# Reshaping a nanobody against a DUF3168 protein

The starting design is a nanobody (VHH) that rests its CDR2 and CDR3 loops against the strands and adjoining loops of a DUF3168 domain-containing protein from Selenomonadaceae.

Target sequence: MSVLSEVYQSLKASADVTSLLAEGRKSIYHGWSKDAGSYPVLIYGIAADVPHITADNREVSHFVTIRIHIVTKNGAFTKLFHAVNAAMVNLGYMRKMCNEVNDDDLRIMICDYTISKKVEE

Starting nanobody: QVQLQESGGGLVQAGGSLRLSCAASGSISSIKAMGWYRQAPGKEREQVAGINSSGMTYYADSVKGRFTISRDNDTVYLQMNSLKPEDTAVYYCAASLRYFFYKESDIKYWGQGTQVTVSS

Backbone model:
Amino acid sequence: MSVLSEVYQSLKASADVTSLLAEGRKSIYHGWSKDAGSYPVLIYGIAADVPHITADNREVSHFVTIRIHIVTKNGAFTKLFHAVNAAMVNLGYMRKMCNEVNDDDLRIMICDYTISKKVEE
Amino acid sequence: QVQLQESGGGLVQAGGSLRLSCAASGSISSIKAMGWYRQAPGKEREQVAGINSSGMTYYADSVKGRFTISRDNDTVYLQMNSLKPEDTAVYYCAASLRYFFYKESDIKYWGQGTQVTVSS
């Protein structure tokens, strides 16, 4: 199962996440999506996937960073942030940052989650 | 107060490659996303690819797997591989003040366009 599919399934399976989204699991988008029409929604994607150097010519892990945008019109992030964070931590990700930005009438919290994956995984 | 300067267009045989560049200058700190549109003769202008300041990318279905958008500082690149005659169009660099734009009306700044012609 791909990294993106695992992230989607974890977010979709969390009732704490989907109950707070405008249209439940339908409000979880991979990447640059169309105008959602109702909020809040989640937008996720790969922000980085960088290889490690091998030790003694053996394959090493690579770091994958998932960026999750919590997109609202009112900036009420707290409950949805905690739910998303719990789902990502449950997958073994470490949160590296969260920032808030405005995008016209949207209030967005952008969170990066990083995990080390072995090449064969 | 933002200028977009395109380069890299031209004539290429089918199956070939081109790399388009778009350099942004001026008051560029407000730009949240950049990308490429194209317009073939007799057709409506369509979005081809985009990249925003949060690192998310978009590709039209017709170019997925063949085109790659990337950014280096204030310059955005479109690497176009496995070109087909139907890729023939004027390609426009576009810049938006929004992270996630959905319509041409969300584009604040346009380049002048560069011709890409793919011969069979």

Numbering is sequential along each chain, without an antibody scheme. Binder Ala33, Asn52, Tyr58 and Phe101 surround target Trp32. Binder Ser54, Met56 and Phe100 lie on the strands near target His69, while binder Arg98 and Tyr99 meet target Asp103. All structures and binding effects described here are computed, so however plausible, they remain predictions.

## Mutant 1

Binder Ile51 to Trp and Thr57 to Trp enlarge residues that graze target Trp32, and Arg98 to Asp alters a salt-bridge partner of target Asp103. Predicted affinity is lower than at the start. The mutant cannot be placed reliably, but an aspartate facing an acidic patch would probably be repelled.

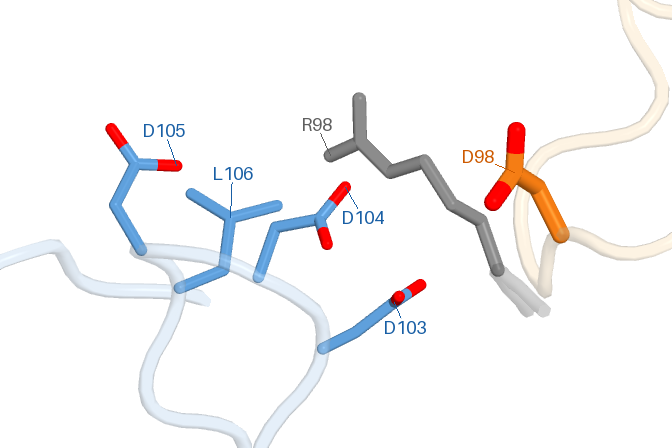
Arg98 to Asp near target Asp103, Asp104 and Asp105, with the old side chain gray, the new one orange and target residues blue. Throughout, dashed lines are the polar contacts of just the one model drawn; the text follows the consensus of the predictions, so the two can differ.

## Mutant 2

Ala33 to Leu and Tyr58 to Lys change two residues that lean on target Trp32. This mutant comes out behind the starting design in the prediction. Its binding geometry is uncertain, though added bulk or charge may fit poorly beside the indole ring.

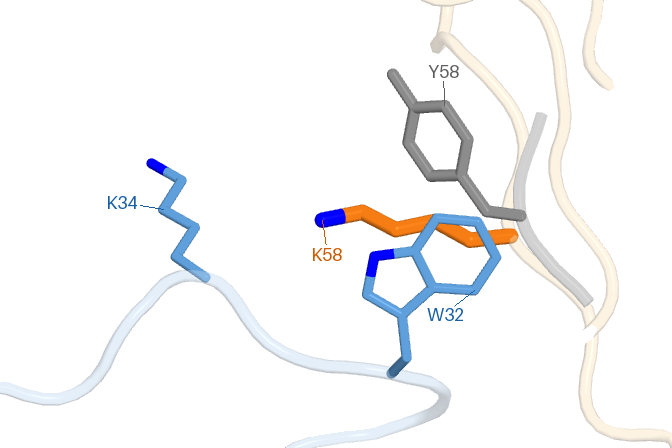
Tyr58 to Lys near target Trp32 and Lys34.

## Mutant 3

Phe100, touching target Ile43 and His69, goes to Tyr, and Phe101, touching target Trp32, goes to Ile. Predicted affinity is higher, and both replacements are kept. Tyr100 retains those contacts, reaches Trp32 and hydrogen-bonds to His69, while Ile101 preserves a backbone bond to Trp32. The new hydroxyl may help by giving the histidine a polar partner, though neither replacement is tested alone.

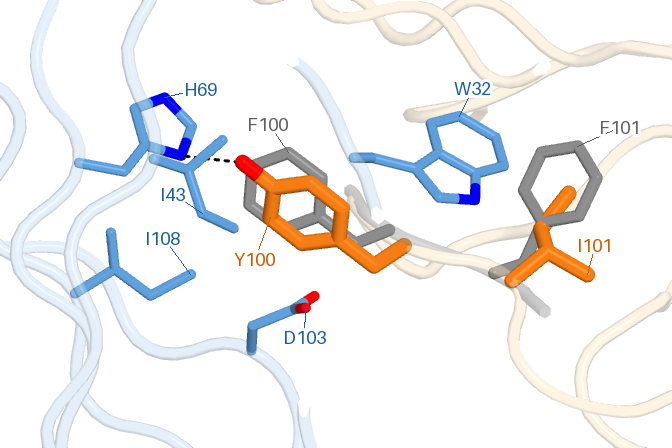
Phe100 to Tyr and Phe101 to Ile near target Trp32, Ile43 and His69.

## Mutant 4

Met56 to Ile alters a residue now lying across target Ile43, Tyr44, Arg67 and His69, and Tyr102 to Arg alters one beside target Lys34. The mutant is a poorer predicted binder than mutant 3. Arg102 bonds to target Tyr39 and Asp105, but Ile56 touches only target Gly31 and Ile43. Reduced coverage of the strands may outweigh the polar gains.

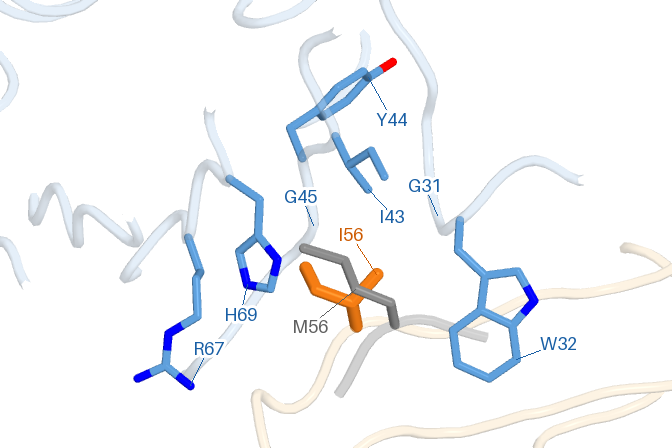
Met56 to Ile near target Gly31, Ile43, Arg67 and His69.

## Mutant 5

Met56 to Ile returns, with Tyr58 to Met beside target Trp32 and Lys34, and Tyr99 to Met beside target Val101 and Asp103. Predicted affinity is far higher, making this the best design so far.

Ile56 here touches target Gly31, Arg67 and His69, Met58 stays on Trp32, and Met99 keeps a backbone bond to Asp103. Binder Lys32 also gains a salt bridge to that aspartate. Flexible methionines may let the loops settle better than rigid rings do, but the credit belongs to the trio.

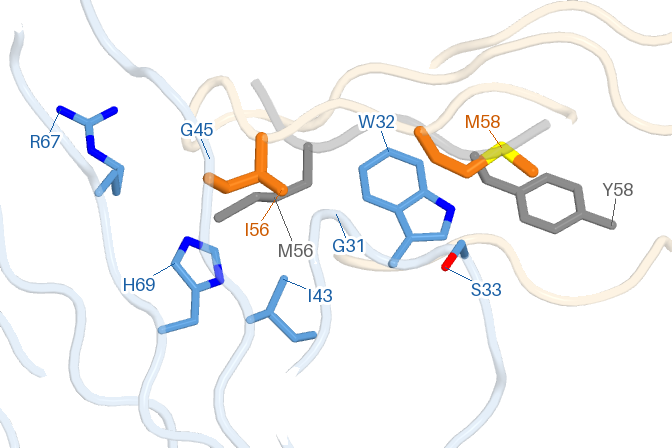
Met56 to Ile and Tyr58 to Met near target Gly31, Trp32 and His69.

## Mutant 6

Tyr102 to Arg changes a residue against target Trp32, Lys34 and Asp35. Lys103 to Arg and Lys108 to Ala change binder residues without lasting contacts. The set is predicted to destabilize the complex greatly.

Both new arginines form salt bridges, but Arg102 approaches the positive target Lys73, and binder Arg98 loses its bridges to target Asp103 and Asp105. Arg102 may be competing with Arg98 for the acidic patch.

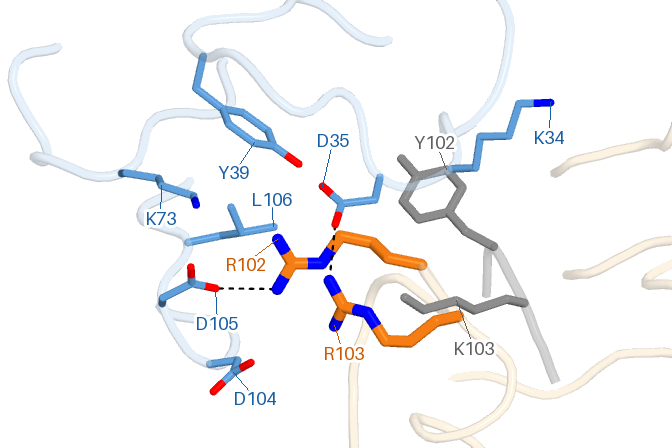
Tyr102 to Arg and Lys103 to Arg near target Asp35, Lys73, Asp104 and Asp105.

## Mutant 7

Ser54, hydrogen-bonded to target Arg67 and His69, goes to Phe. It is joined by Met99 to Tyr at target Asp103 and Tyr102 to Phe at target Lys34. The mutant comes out far behind in the prediction. Phe54 touches His69 without the hydrogen bond, and binder Lys32 loses its salt bridge. Added nonpolar contact apparently cannot repay these losses.

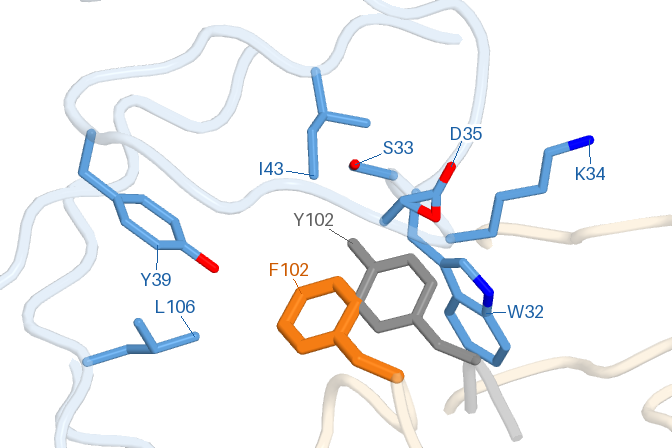
Tyr102 to Phe near target Ser33, Lys34 and Leu106.

## Mutant 8

Ile51 to Tyr, at the fringe of target Trp32, accompanies Tyr100 to Phe. Tyr100 bonds to target His69 and nestles among target Trp32, Ile43, Val71, Leu106 and Ile108. Predicted affinity is much lower.

Phe100 loses the hydrogen bond and the Val71 and Leu106 contacts, and binder Arg98 loses salt bridges. This points to the hydroxyl, although Tyr51, still peripheral, could disturb CDR2.

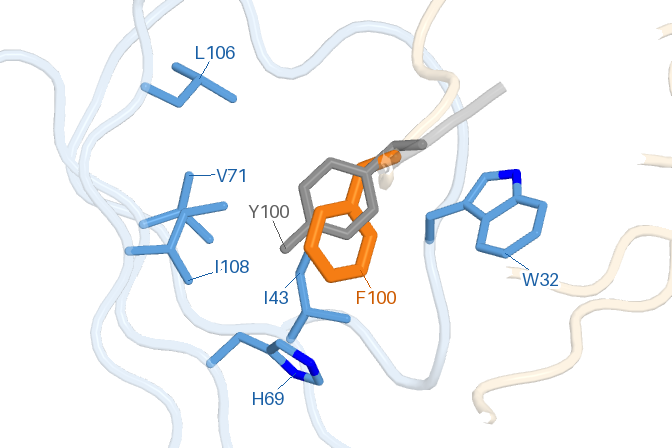
Tyr100 to Phe near target His69, Val71 and Leu106.

## Mutant 9

The same fringe and central positions change again, with Ile51 to Val and Tyr100 to Leu. The result is a far poorer predicted binder. No dependable pose emerges, but leucine lacks both the ring and the hydroxyl that seem to suit the site around target His69.

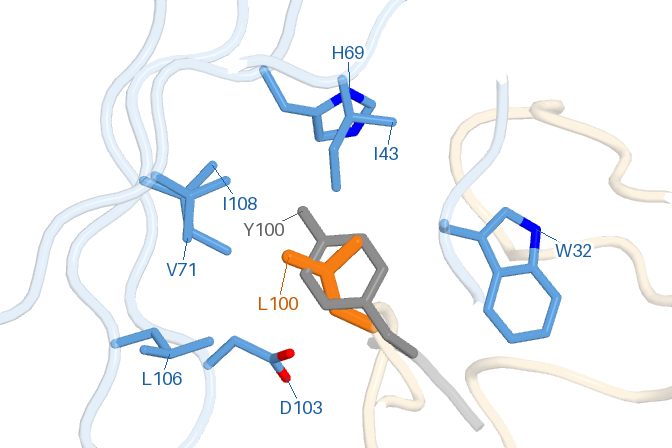
Tyr100 to Leu near target Trp32, Ile43 and His69.

## Mutant 10

Ile56 to Leu changes the contact with target Gly31, Arg67 and His69. Arg98 to Ser changes the residue bridging target Asp103, Asp104 and Asp105. Together they are predicted to destabilize the complex severely. The nanobody shifts, leaving Leu56 just brushing target Ile46 and Ser98 without a stable partner. Losing the charged anchor is a likely cause, and the altered branching at 56 may contribute.

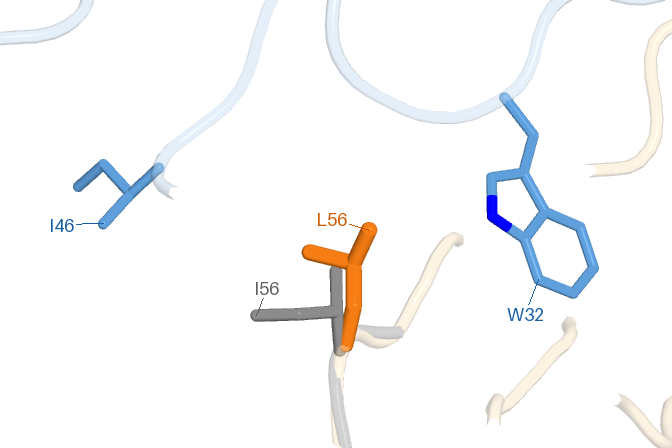
Ile56 to Leu near target Trp32 and Ile46, with the old binder laid onto the new pose.

## Mutant 11

Tyr102 to Arg, beside target Trp32, Lys34 and Asp35, now comes with Ile107 to Val, at a position without lasting contacts. The mutant comes out ahead of mutant 5 in the prediction and becomes the best design so far.

Arg102 lies along target Lys34 and hydrogen-bonds to target Tyr39 and the Ala36 backbone, while Val107 finds no steady partner. Unlike in mutant 6, binder Arg98 keeps its bridges. Since mutants 4 and 6 also carry Arg102, its value seems to depend on the accompanying replacements.

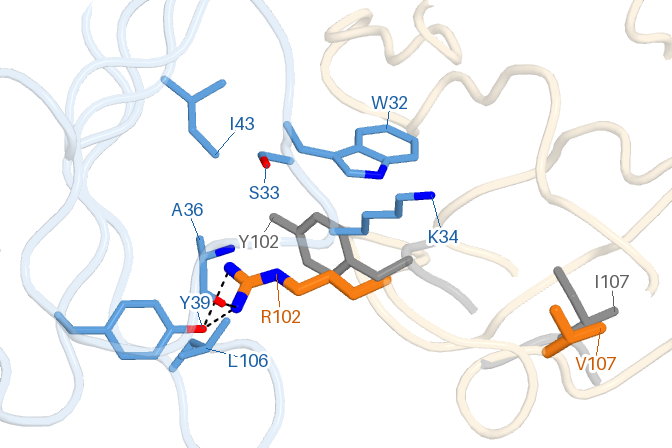
Tyr102 to Arg and Ile107 to Val, with target Lys34, Ala36 and Tyr39.

## Mutant 12

Met58 to Gln changes a contact with target Trp32, and Met99 to Leu changes one with target Asp103 and Ile108. Predicted affinity is far lower. Gln58 adds hydrogen bonds to Trp32, but Leu99 misses Ile108, and binder Lys32 and Arg98 both lose their bridges to Asp103. Those losses probably outweigh the new bonds.

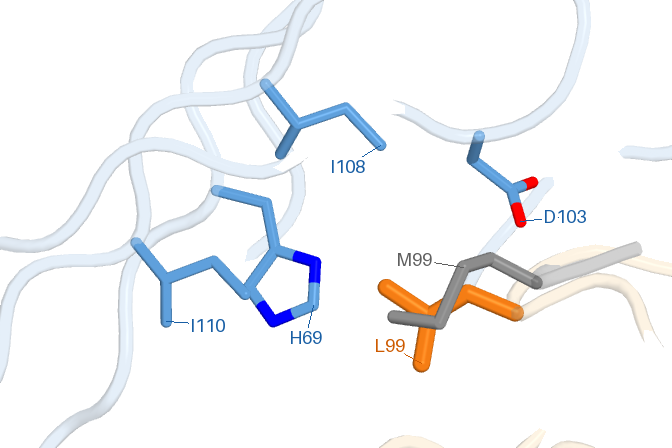
Met99 to Leu near target Asp103 and Ile108.

## Mutant 13

Asn52 to His and Met58 to Ala alter neighbors of target Trp32, while Arg102 to Val alters the partner of target Ala36 and Tyr39. This is a much poorer predicted binder. Its placement is too uncertain to explain the result through contacts, though alanine offers less surface and valine's side chain cannot hydrogen-bond.

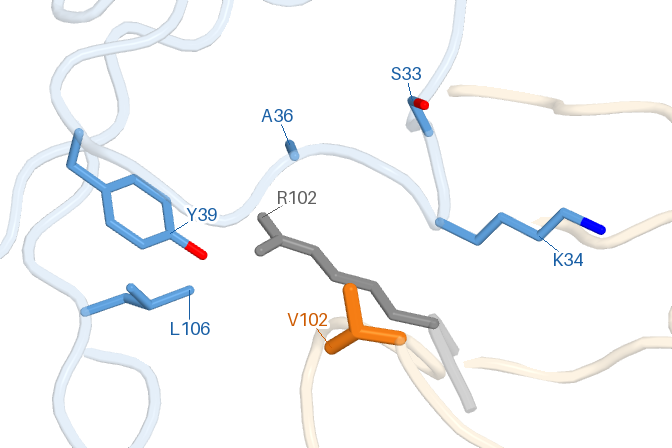
Arg102 to Val near target Lys34, Ala36 and Tyr39, with the mutant laid onto the earlier pose.

## Mutant 14

The peripheral Ile51 to Thr joins Ser54 to Asp, at target Arg67 and His69, and Arg102 to Tyr, at target Ala36 and Tyr39. The prediction puts this mutant far behind. The nanobody moves, Thr51 and Asp54 hold no steady contacts, and Tyr102 enters the site previously filled by binder Tyr100. Aspartate may be a poor fit for the serine's niche.

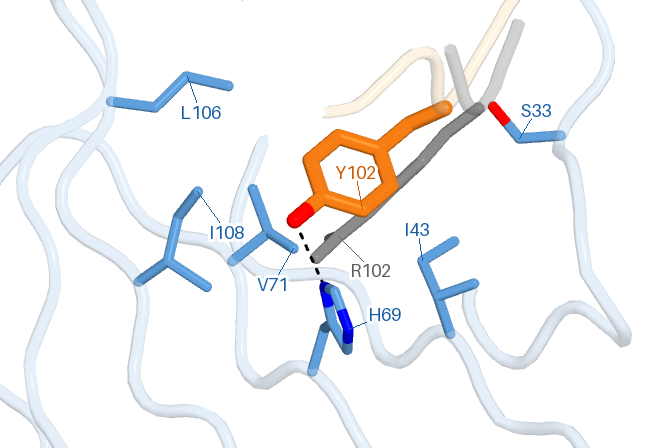
Arg102 to Tyr near target Ile43, His69 and Val71, with the old binder laid onto the new pose.

## Mutant 15

Ser54 to Pro and Tyr100 to Arg replace both hydrogen-bond partners of target His69. Predicted affinity is much lower. The model finds no trustworthy arrangement. Proline may distort CDR2, and arginine would bring charge into a largely nonpolar site.

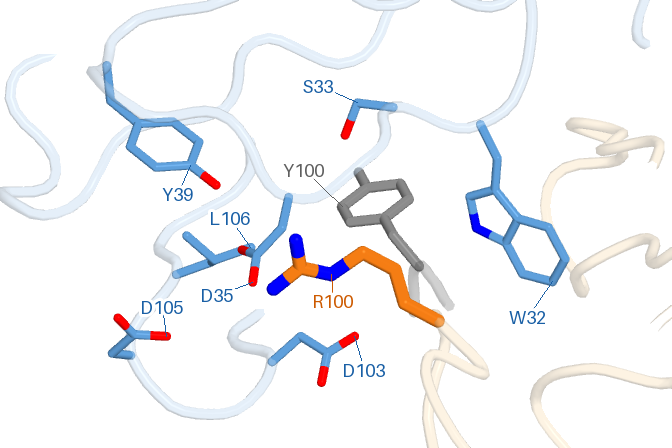
Tyr100 to Arg near target Trp32, Asp103 and Leu106.

## Mutant 16

Ser54 to Met and Ile56 to Val change two residues facing target Arg67 and His69. The pair is predicted to destabilize the complex strongly. Contacts cannot be assigned with confidence, but methionine may crowd the strands while valine covers less of them.

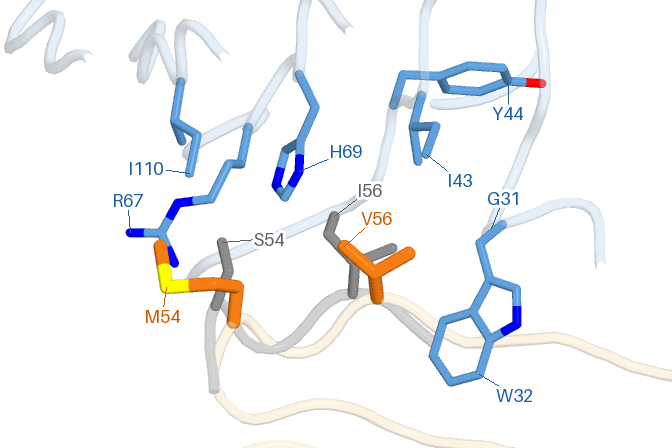
Ile56 to Val and Ser54 to Met near target Gly31, Arg67 and His69.

## Mutant 17

Met99 to Leu, at target Asp103 and Ile108, is paired with Ile101 to Phe, where the backbone bonds to target Trp32. The mutant comes out far behind in the prediction. Phe101 touches Trp32 without that bond, Leu99 again misses Ile108, and binder Arg98 loses its bridge to target Asp105. Alongside mutant 12, this suggests that branched leucine fits position 99 less well than methionine.

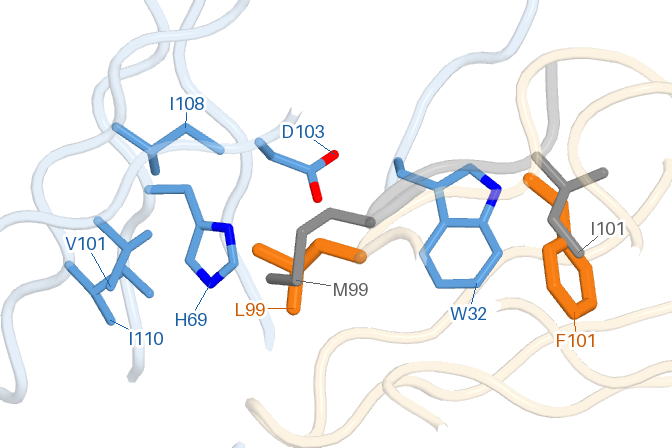
Met99 to Leu and Ile101 to Phe near target Trp32, Asp103 and Ile108.

## What this target wants from a binder

The best design overall is mutant 11: QVQLQESGGGLVQAGGSLRLSCAASGSISSIKAMGWYRQAPGKEREQVAGINSSGITMYADSVKGRFTISRDNDTVYLQMNSLKPEDTAVYYCAASLRMYIRKESDVKYWGQGTQVTVSS

It carries Met56 to Ile, Tyr58 to Met, Tyr99 to Met, Phe100 to Tyr, Phe101 to Ile, Tyr102 to Arg and Ile107 to Val. Its interface is modelled confidently, and its predicted affinity is far higher than the starting design's.

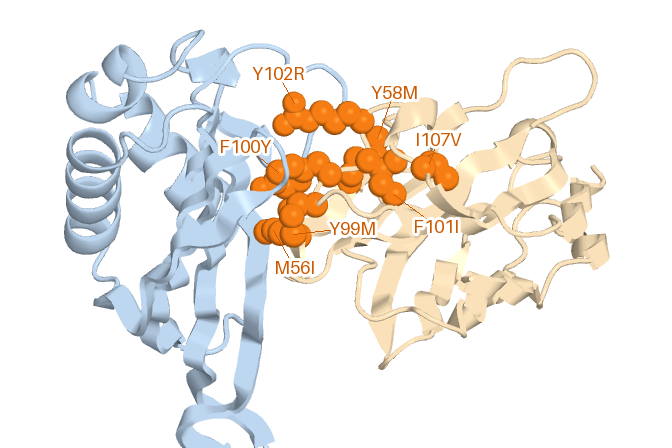
The final complex, with the target pale blue, the binder pale orange and side chains that differ from the start as orange spheres.

Because replacements always come in groups, the preferences at single positions are inferences. The predictions favor a tyrosine at binder position 100, with its ring among nonpolar side chains and its hydroxyl at target His69. On the strands they favor a small, polar Ser54 and a nonpolar Ile56. Around target Trp32, they favor contact from binder Asn52 and Met58, with backbone bonds from Thr57 and Ile101.

At the acidic stretch from target Asp103 to Asp105, they favor the binder's positive Lys32 and Arg98, with a flexible Met99 alongside. Binder Arg102 appears useful when it reaches target Ala36 and Tyr39 and leaves those salt bridges intact.

The predictions disfavor bulk, negative charge or proline at 54, leucine at 99, and the loss of Arg98 or Tyr100. They also disfavor gaining new contacts at the expense of the salt bridges to target Asp103.